The target was a pentatricopeptide repeat-containing protein from Pentapetalae. Its site was largely helical, running from Thr67 to Val78 and from Ala86 to Ala98, with loop residues such as Thr84, Asp99 and Ile101 alongside.

Target sequence: MELFCSLPNKGLQPDVWTYNIMIKGLCKERLTNEACILLEQIDGNCCPPNDVTYNTIIKGLLQNNETSKAMKYLQMMVGKGFLTDATIAAMCVDMLSADKIEKNV

Starting nanobody: QVQLVESGGGLVQAGDSLRLSCAASGRTSSLYAMGWFRQAPGKERERVASIILYGGRTDYADSVKGRFTISRDNAKRTLYLQMNTLKPEDTAVYYCAALSFTGGRYWGQGTQVTVSS

Backbone model:
Amino acid sequence: MELFCSLPNKGLQPDVWTYNIMIKGLCKERLTNEACILLEQIDGNCCPPNDVTYNTIIKGLLQNNETSKAMKYLQMMVGKGFLTDATIAAMCVDMLSADKIEKNV
Amino acid sequence: QVQLVESGGGLVQAGDSLRLSCAASGRTSSLYAMGWFRQAPGKERERVASIILYGGRTDYADSVKGRFTISRDNAKRTLYLQMNTLKPEDTAVYYCAALSFTGGRYWGQGTQVTVSS
């Protein structure tokens, strides 16, 4: 994990597939802020995020109850012409089913 | 800020068809998903059908698959629920709902559907 962040970024650029794996791992460890920072770094400096990148971060944010952040990336994703996968669609429909985000009945 | 108004409910006999409409107004371009929910007396509200407004992916509760169809017009301002082969257990208040990109959830006030034997 630290190999991409601790080494000099000059001349060695991971591909988008490698970044997507890192984002997924960070979300699994509940390090969602770090995952968002990484996405913003690759978008600005390394390679453009693809549909898998957005689906990965959005799923991770929703699974960690970071709904506001997830919806922001969802809007960015659809604005770039990408479509959500079936998992994210189901998670969004589940938000309509819930009474409230903070209500646990 | 989105307003949803349902219409088309009523009293029908088992086996009949009915089409519900949901008129959406306000900032409808901010919507990501819409759906139909229903609540029978003394029961929790349940999802009936949903549609993602980007790509058009639909989903249905098992109890209504093959009988109900969710759709929307090309202007994306009216959501429909075509209900065929209605059963008494379909009796409920039906609600239109929407999810915005800001995470906002909007509900209509509901329309009553009553299916008699």
């Amino acid at each position: 994990m630290e190999l991409f962040c601790s080494l000099p970024n000059k001349g060695l650029q991971p591909d988008v597939w490698t970044y997507n794996i890192m984002i997924k791992g960070l979300c699994k460890e509940r390090l969602t802020n770090e995952a968002c920072i990484l996405l913003e770094q690759i978008d600005g400096n390394c390679c453009p995020p693809n549909d898998v990148t957005y689906n990965t971060i959005i799923k991770g944010l929703l699974q960690n109850n970071e709904t506001s952040k997830a919806m922001k990336y969802l809007q960015m994703m659809v604005g770039k012409g990408f479509l959500t996968d079936a998992t994210i669609a189901a998670m969004c429909v589940d938000m309509l089913s819930a009474d409230k985000i903070e209500k646990n009945v | 800020q989105v307003q949803l108004v349902e219409s088309g409910g009523g009293l029908v006999q088992a086996g009949d068809s009915l089409r519900l409409s949901c008129a959406a107004s306000g900032r409808t371009s901010s919507l990501y998903a819409m759906g139909w929910f229903r609540q029978a007396p003394g029961k929790e509200r349940e999802r009936v059908a949903s549609i993602i407004l980007y790509g058009g992916r639909t989903d249905y509760a098992d109890s209504v698959k093959g009988r109900f169809t969710i759709s929307r017009d090309n202007a994306k301002r009216t959501l429909y629920l075509q209900m065929n082969t209605l059963k008494p257990e379909d009796t409920a208040v039906y609600y239109c709902a929407a999810l915005s990109f800001t995470g906002g959830r909007y509900w209509g006030q509901g329309t009553q559907v009553t299916v008699s034997s």

Residues were numbered sequentially along each chain, without an antibody scheme. Every change was in the nanobody, and the residues it is said to touch were the target's. All structures and binding outcomes were computed, and none was tested by experiment.

The first step combined Y32V, G55F, F101T and R105D. Tyr32 in CDR1 lay against target Leu74 and Cys92 and hydrogen-bonded to Thr84, while Gly55 in CDR2 grazed Leu83. In CDR3, Phe101 covered Leu74, Gln75 and Val78, and Arg105 met Met95, Leu96 and Asp99. A large loss was predicted, with no reliable pose. Removing aromatic rings and bringing an acid near target Asp99 may both have contributed.

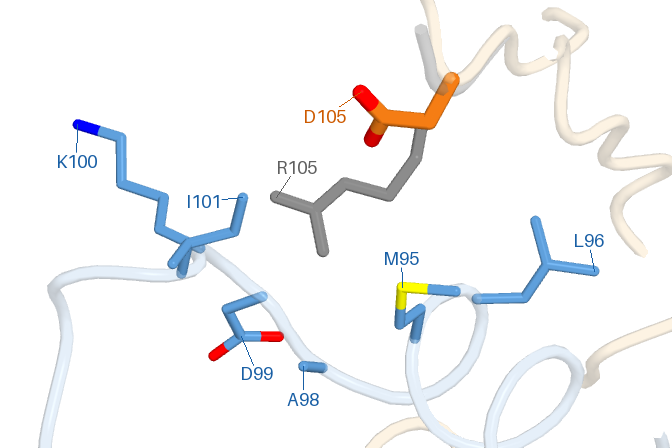
R105D overlaid on the earlier pose near target Met95, Leu96 and Asp99, with the old side chain gray, the new orange and the target blue. Dashes in these pictures mark polar contacts in a single prediction; the discussion ignores those that don't recur across predictions.

G55L and S100T altered residues that only brushed target Leu83 and Met71, respectively. Predicted binding was greatly reduced, and the nanobody could not be placed with confidence. Such light contacts explained little, although glycine may have allowed a backbone shape that leucine disfavors.

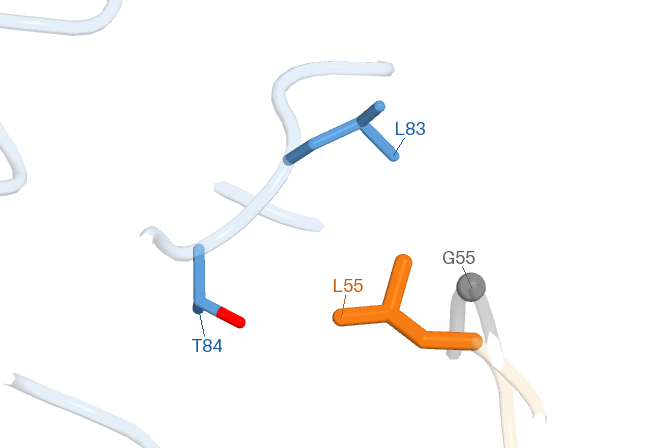
G55L beside target Leu83 and Thr84.

Next came I52A, Y54R, F101I and R105Q. In CDR2, Ile52 rested on target Ala89 and Tyr54 on Val78, while Phe101 and Arg105 had their starting contacts. The variant was expected to be a much weaker binder. No dependable pose emerged, perhaps because so much nonpolar contact was disturbed at once.

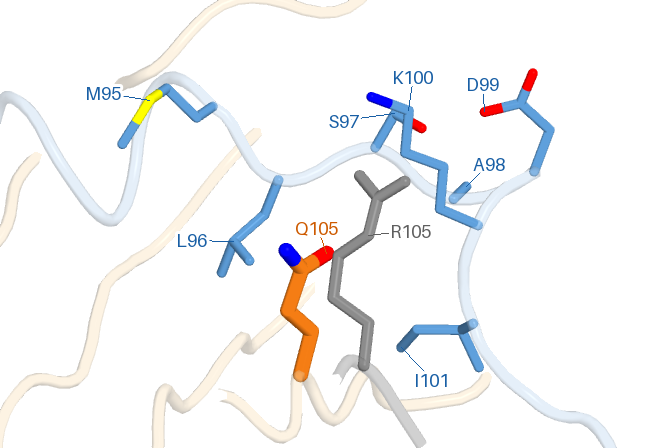
R105Q near target Met95, Leu96 and Asp99.

The fourth step paired G35I, at a CDR1 position without steady contact, with G103A, where the CDR3 glycine skimmed target Met71. This brought a predicted gain, and the variant became the current lead. Ile35 packed against target Val93 and Leu96, Ala103 lightly touched Thr67, Ser68 and Met71, and Tyr32 now reached Met71. Isoleucine plausibly filled empty space over a hydrophobic patch, though neither change was tested alone.

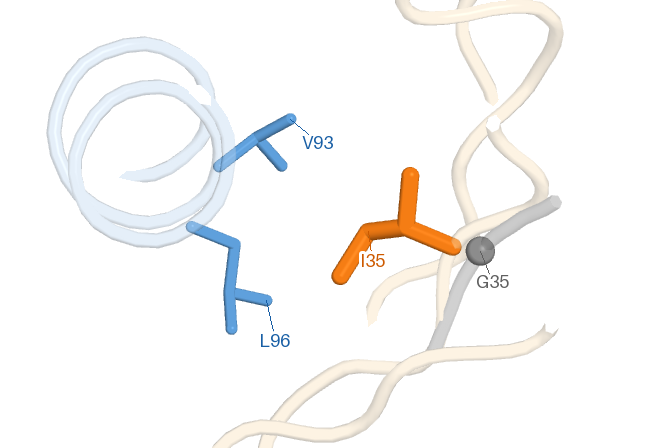
G35I with target Val93 and Leu96.

A33V and L99F were then applied to that lead, in which Ala33 had no stable partner and Leu99 in CDR3 sat on target Met71, Cys92 and Met95. The pair was predicted to be deleterious. The pose shifted, taking Val33 to target Leu26 and Phe99 to Glu29 and Leu31, which suggested that the added bulk fitted the original site poorly in this background.

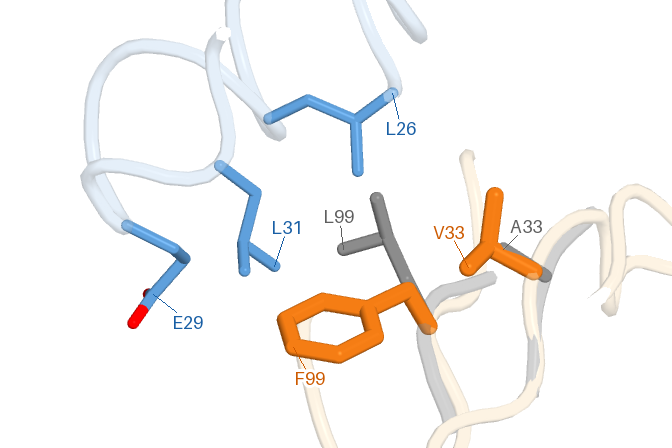
L99F and A33V with target Leu26, Glu29 and Leu31, the old binder overlaid on the new pose.

The sixth step coupled L99F, on the same patch, with G55S beside target Leu83. Predicted binding was reduced. Ser55 made no steady contact, Phe99 moved to target Leu96 and Ser97, and despite new hydrogen bonds elsewhere, Tyr32 lost Thr84 and Ile35 lost Val93. The larger ring may have unsettled its neighbors.

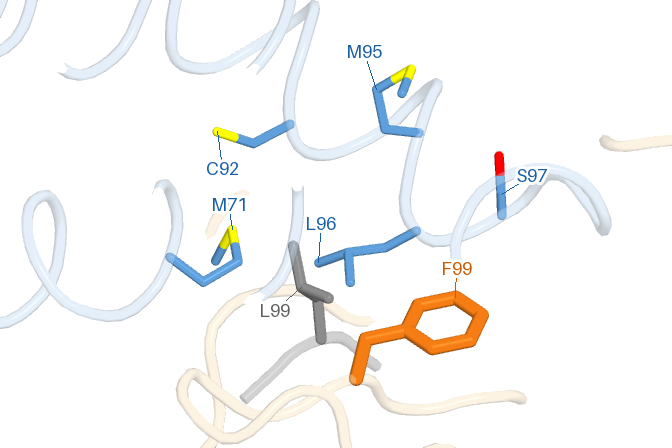
L99F among target Met71, Cys92, Met95, Leu96 and Ser97.

L31I, I35G, R57S and L99V followed. Binder Leu31 had no regular contact, Ile35 covered target Val93 and Leu96, Arg57 leaned on Ala86, and Leu99 lay by Cys92. The result was a large predicted loss without a credible pose. Shrinking positions 35 and 99 probably hollowed out the hydrophobic center.

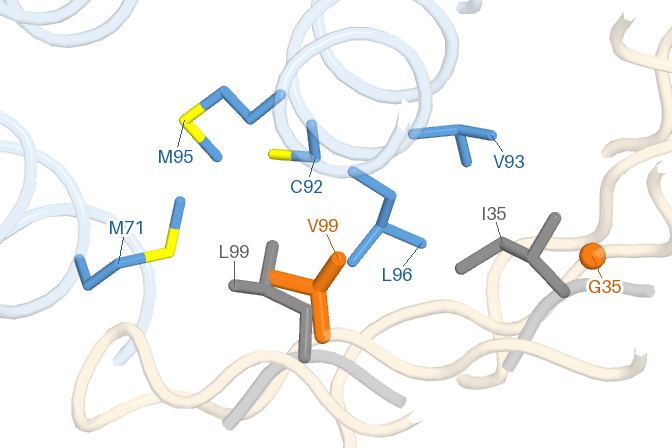
L99V and I35G near target Met71, Cys92, Val93 and Leu96.

Y32H and Y54D replaced the tyrosine spanning target Met71, Leu74, Thr84 and Cys92 and the one on Val78. Together they were predicted to be strongly deleterious, and the pose was unresolved. Histidine lacks tyrosine's reach, and aspartate would be costly to bury against valine.

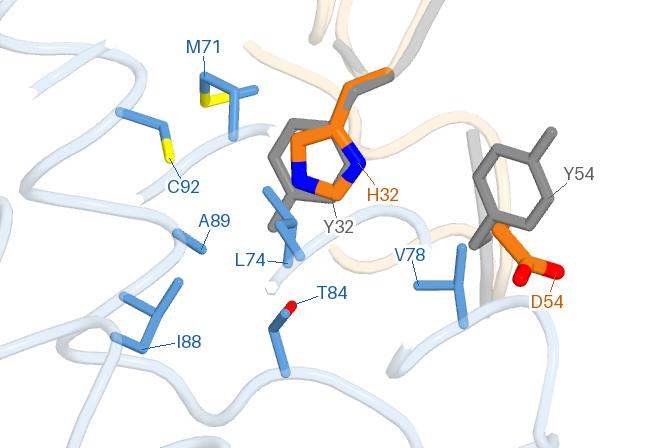
Y32H and Y54D overlaid on the earlier pose near target Leu74, Val78, Thr84 and Cys92.

In the ninth step, G55F enlarged the glycine near target Leu83, and A97G removed a CDR3 methyl group resting on Leu96. Predicted binding fell sharply. Phe55 did pack on Leu83, but Gly97 scarcely reached Leu96, and framework Phe37 lost target Leu96 and Ser97. A peripheral contact apparently could not offset looser central packing.

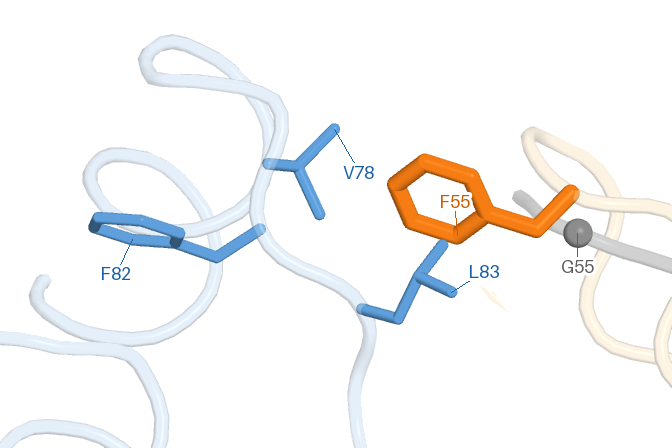
G55F with target Val78, Phe82 and Leu83.

Y32N, Y54R, L99W and F101E together altered the residues covering target Met71, Leu74, Val78 and Cys92. A far weaker binder was expected, and no pose was trustworthy. Polar and charged groups likely suited this nonpolar surface poorly, and tryptophan may have crowded it.

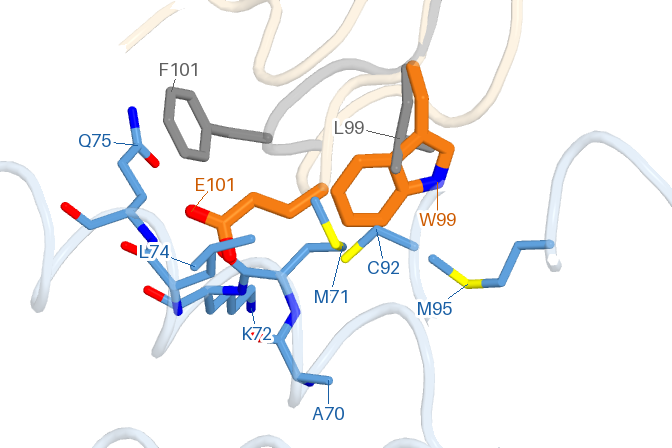
L99W and F101E overlaid on the earlier pose near target Met71, Leu74, Gln75 and Cys92.

The eleventh step combined A33V, S50H, Y54Q and L99F. Ala33 lacked a partner, Ser50 in CDR2 touched target Val93, Tyr54 touched Val78, and Leu99 met Met71, Cys92 and Met95. Predicted binding was improved, and this design became the current lead.

Phe99 kept leucine's partners and added target Thr67 and Leu96. Val33 grazed Cys92 and Val93, while His50 and Gln54 preserved their predecessors' contacts. Tyr32 gained packing on Ile88 and Ala89 and a hydrogen bond to the Ala89 backbone. Since A33V and L99F had given a predicted loss as a pair, S50H, Y54Q or both made the difference, perhaps by letting the phenylalanine settle into the site.

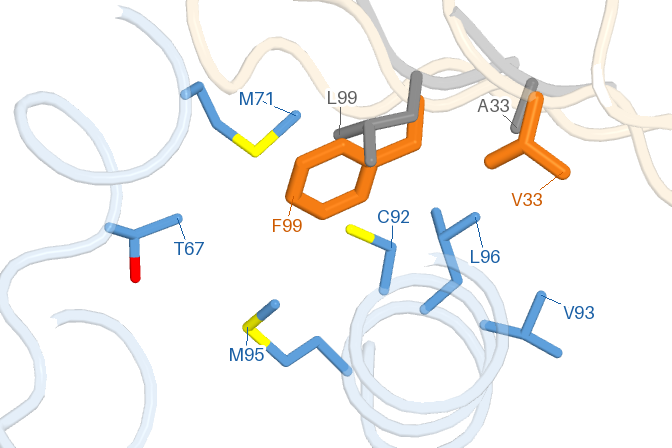
L99F and A33V with target Thr67, Met71, Cys92, Val93, Met95 and Leu96.

Y32M, A98W, F101L and R105W were made in the new lead. They affected the Tyr32 network, an alanine skimming target Leu96, the ring over Leu74, Gln75 and Val78, and an arginine now salt-bridged to target Asp99. A large loss was predicted, with no convincing pose. Although hydrophobic, the replacements could reproduce neither tyrosine's hydroxyl bonding nor the charge pair.

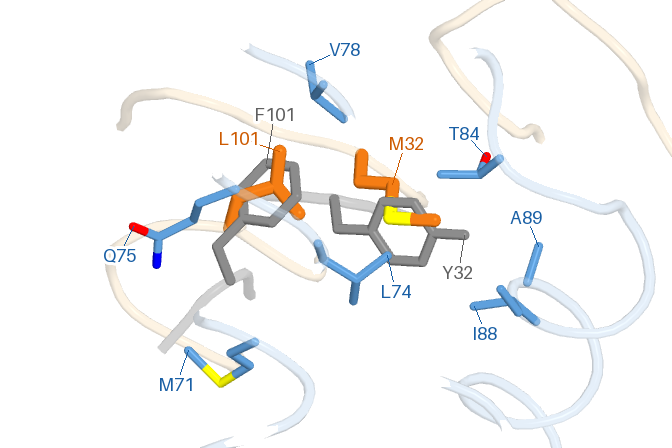
Y32M and F101L near target Leu74, Gln75, Val78, Thr84 and Ala89.

S100D and F101L changed the serine brushing target Met71 and the adjacent ring on Leu74, Gln75 and Val78. The variant was expected to be a weaker binder. Leu101 kept those partners and added a backbone hydrogen bond to Gln75, but Asp100 made no steady contact, Tyr32 lost Met71 and Phe99 lost Thr67. The loop may have sat less snugly.

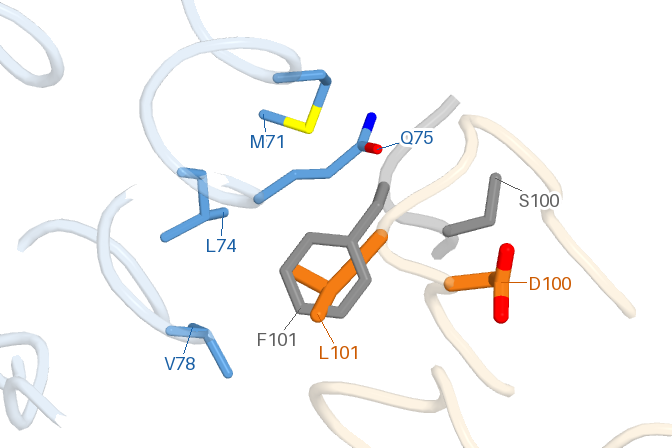
F101L and S100D with target Met71, Leu74, Gln75 and Val78.

Y32Q and V33F replaced the tyrosine bonded to target Thr84 and Ala89 and the valine just reaching Cys92 and Val93. Predicted binding was much reduced, and placement was uncertain. Glutamine can hydrogen-bond but offers no ring for packing, and phenylalanine may have been too large for position 33.

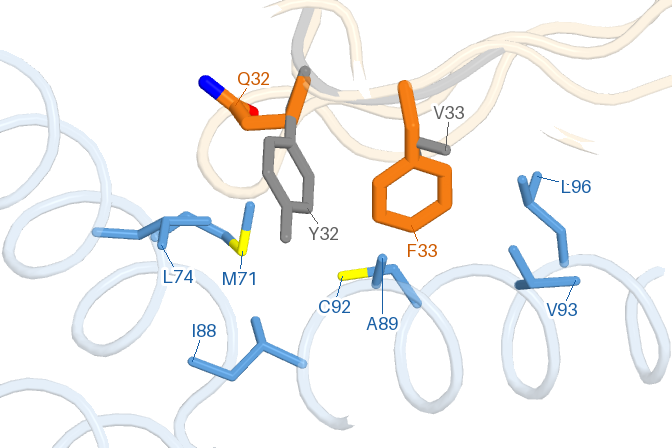
Y32Q and V33F overlaid on the earlier pose near target Leu74, Ala89, Cys92 and Val93.

The fifteenth step, A97G with Y106S, trimmed CDR3 residues that lightly touched target Leu96. It was predicted to be highly deleterious. Both light contacts persisted, while Tyr32 lost Met71 and Phe37 lost Val93. These differences hardly explained so large an effect, but both A97G variants fared badly, hinting that alanine supported the loop.

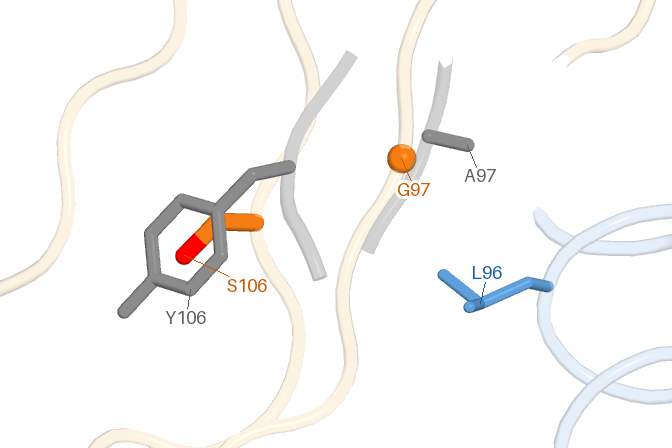
A97G and Y106S beside target Leu96.

V33R and I52M altered the valine near target Cys92 and Val93 and the isoleucine on Ala89. A steep predicted loss followed, with no reliable pose. A long, charged arginine was probably hard to accommodate against this nonpolar helix face.

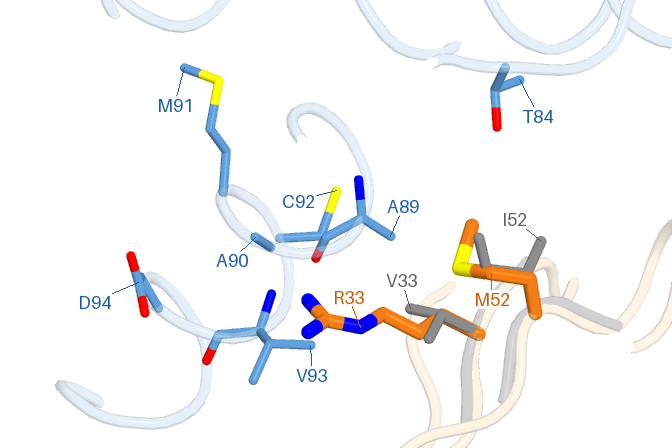
V33R and I52M overlaid on the earlier pose near target Ala89, Cys92 and Val93.

Y32V, I35M, F99I and A103I came next. Tyr32 and Phe99 shared target Met71 and Cys92, Ile35 covered Val93 and Leu96, and Ala103 rested on Thr67. The design was expected to bind far more weakly and could not be positioned confidently. Hydrophobicity alone seemed insufficient without matching shape.

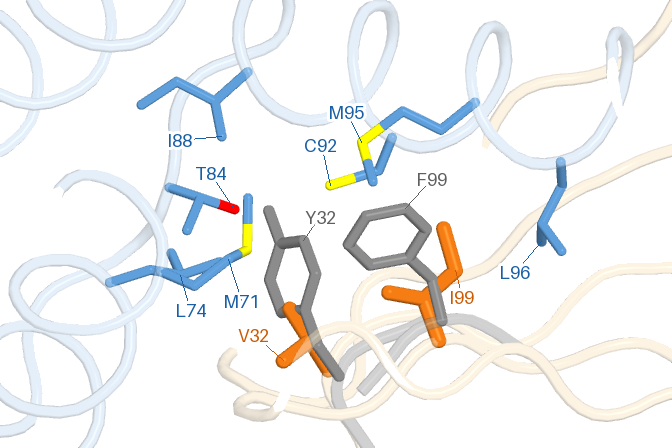
F99I and Y32V near target Met71, Leu74, Cys92 and Met95.

F99D and R105L replaced the ring extending from target Thr67 to Leu96 and the arginine paired with target Asp99. Predicted binding was severely reduced. The pose moved, both new side chains packed only on Leu96, and Tyr32 lost Met71, Ile88 and Ala89 backbone bonding. Placing a charge on the hydrophobic patch while removing the salt bridge was the likely cause.

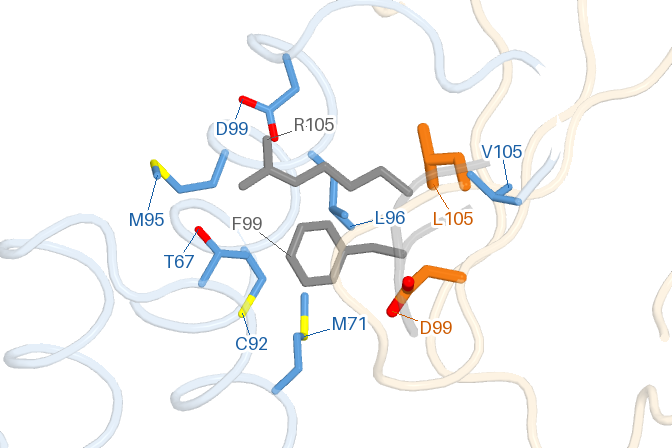
F99D and R105L with target Met71, Met95, Leu96 and Asp99.

The nineteenth step combined Y32H, S100V, F101Y and Y106I. Tyr32 and Phe101 both met target Leu74, while Ser100 grazed Met71 and Tyr106 grazed Leu96. The outcome was a large predicted loss with an unresolved pose. Losing the Tyr32 network may have mattered most, though its effect was never isolated.

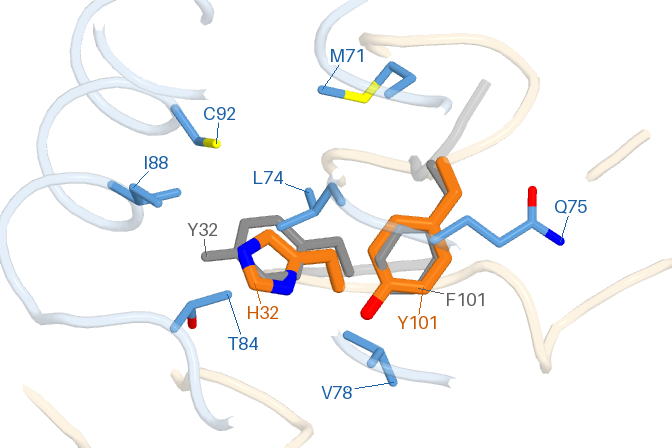
Y32H and F101Y near target Leu74, Gln75, Val78 and Thr84.

The best design was therefore that of the eleventh step, carrying A33V, G35I, S50H, Y54Q, L99F and G103A. It was predicted to be a much stronger binder than the start, with moderate confidence in its interface.

Final nanobody: QVQLVESGGGLVQAGDSLRLSCAASGRTSSLYVMIWFRQAPGKERERVAHIILQGGRTDYADSVKGRFTISRDNAKRTLYLQMNTLKPEDTAVYYCAAFSFTAGRYWGQGTQVTVSS

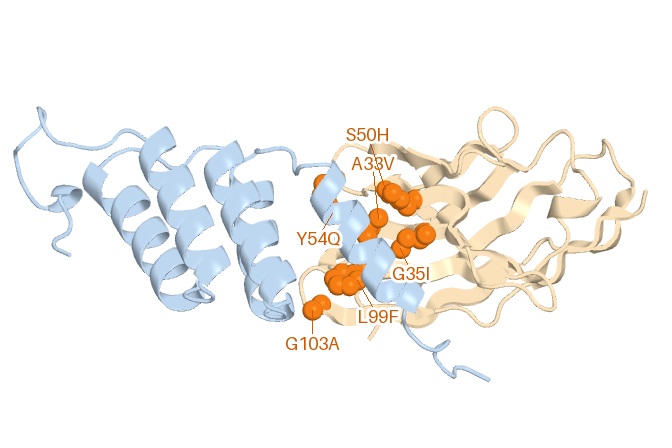
The final complex, with the target pale blue, the binder pale orange and changed side chains as orange spheres.

Overall, the predictions favored close hydrophobic packing with well-placed polar anchors, although grouped changes left individual contributions uncertain. Binder position 32 suited tyrosine, whose ring covered target Met71, Leu74 and Cys92 while it hydrogen-bonded to Thr84 and Ala89. Ile35 and framework Phe37 matched target Val93 and Leu96, Phe101 covered Leu74, Gln75 and Val78, and Arg105 complemented target Asp99. Phenylalanine at binder position 99 was favored only alongside His50 and Gln54. The predictions argued against charges on the nonpolar center, smaller side chains at binder positions 32, 35 or 99, bulk at position 33, and replacing Gly55 or Ala97.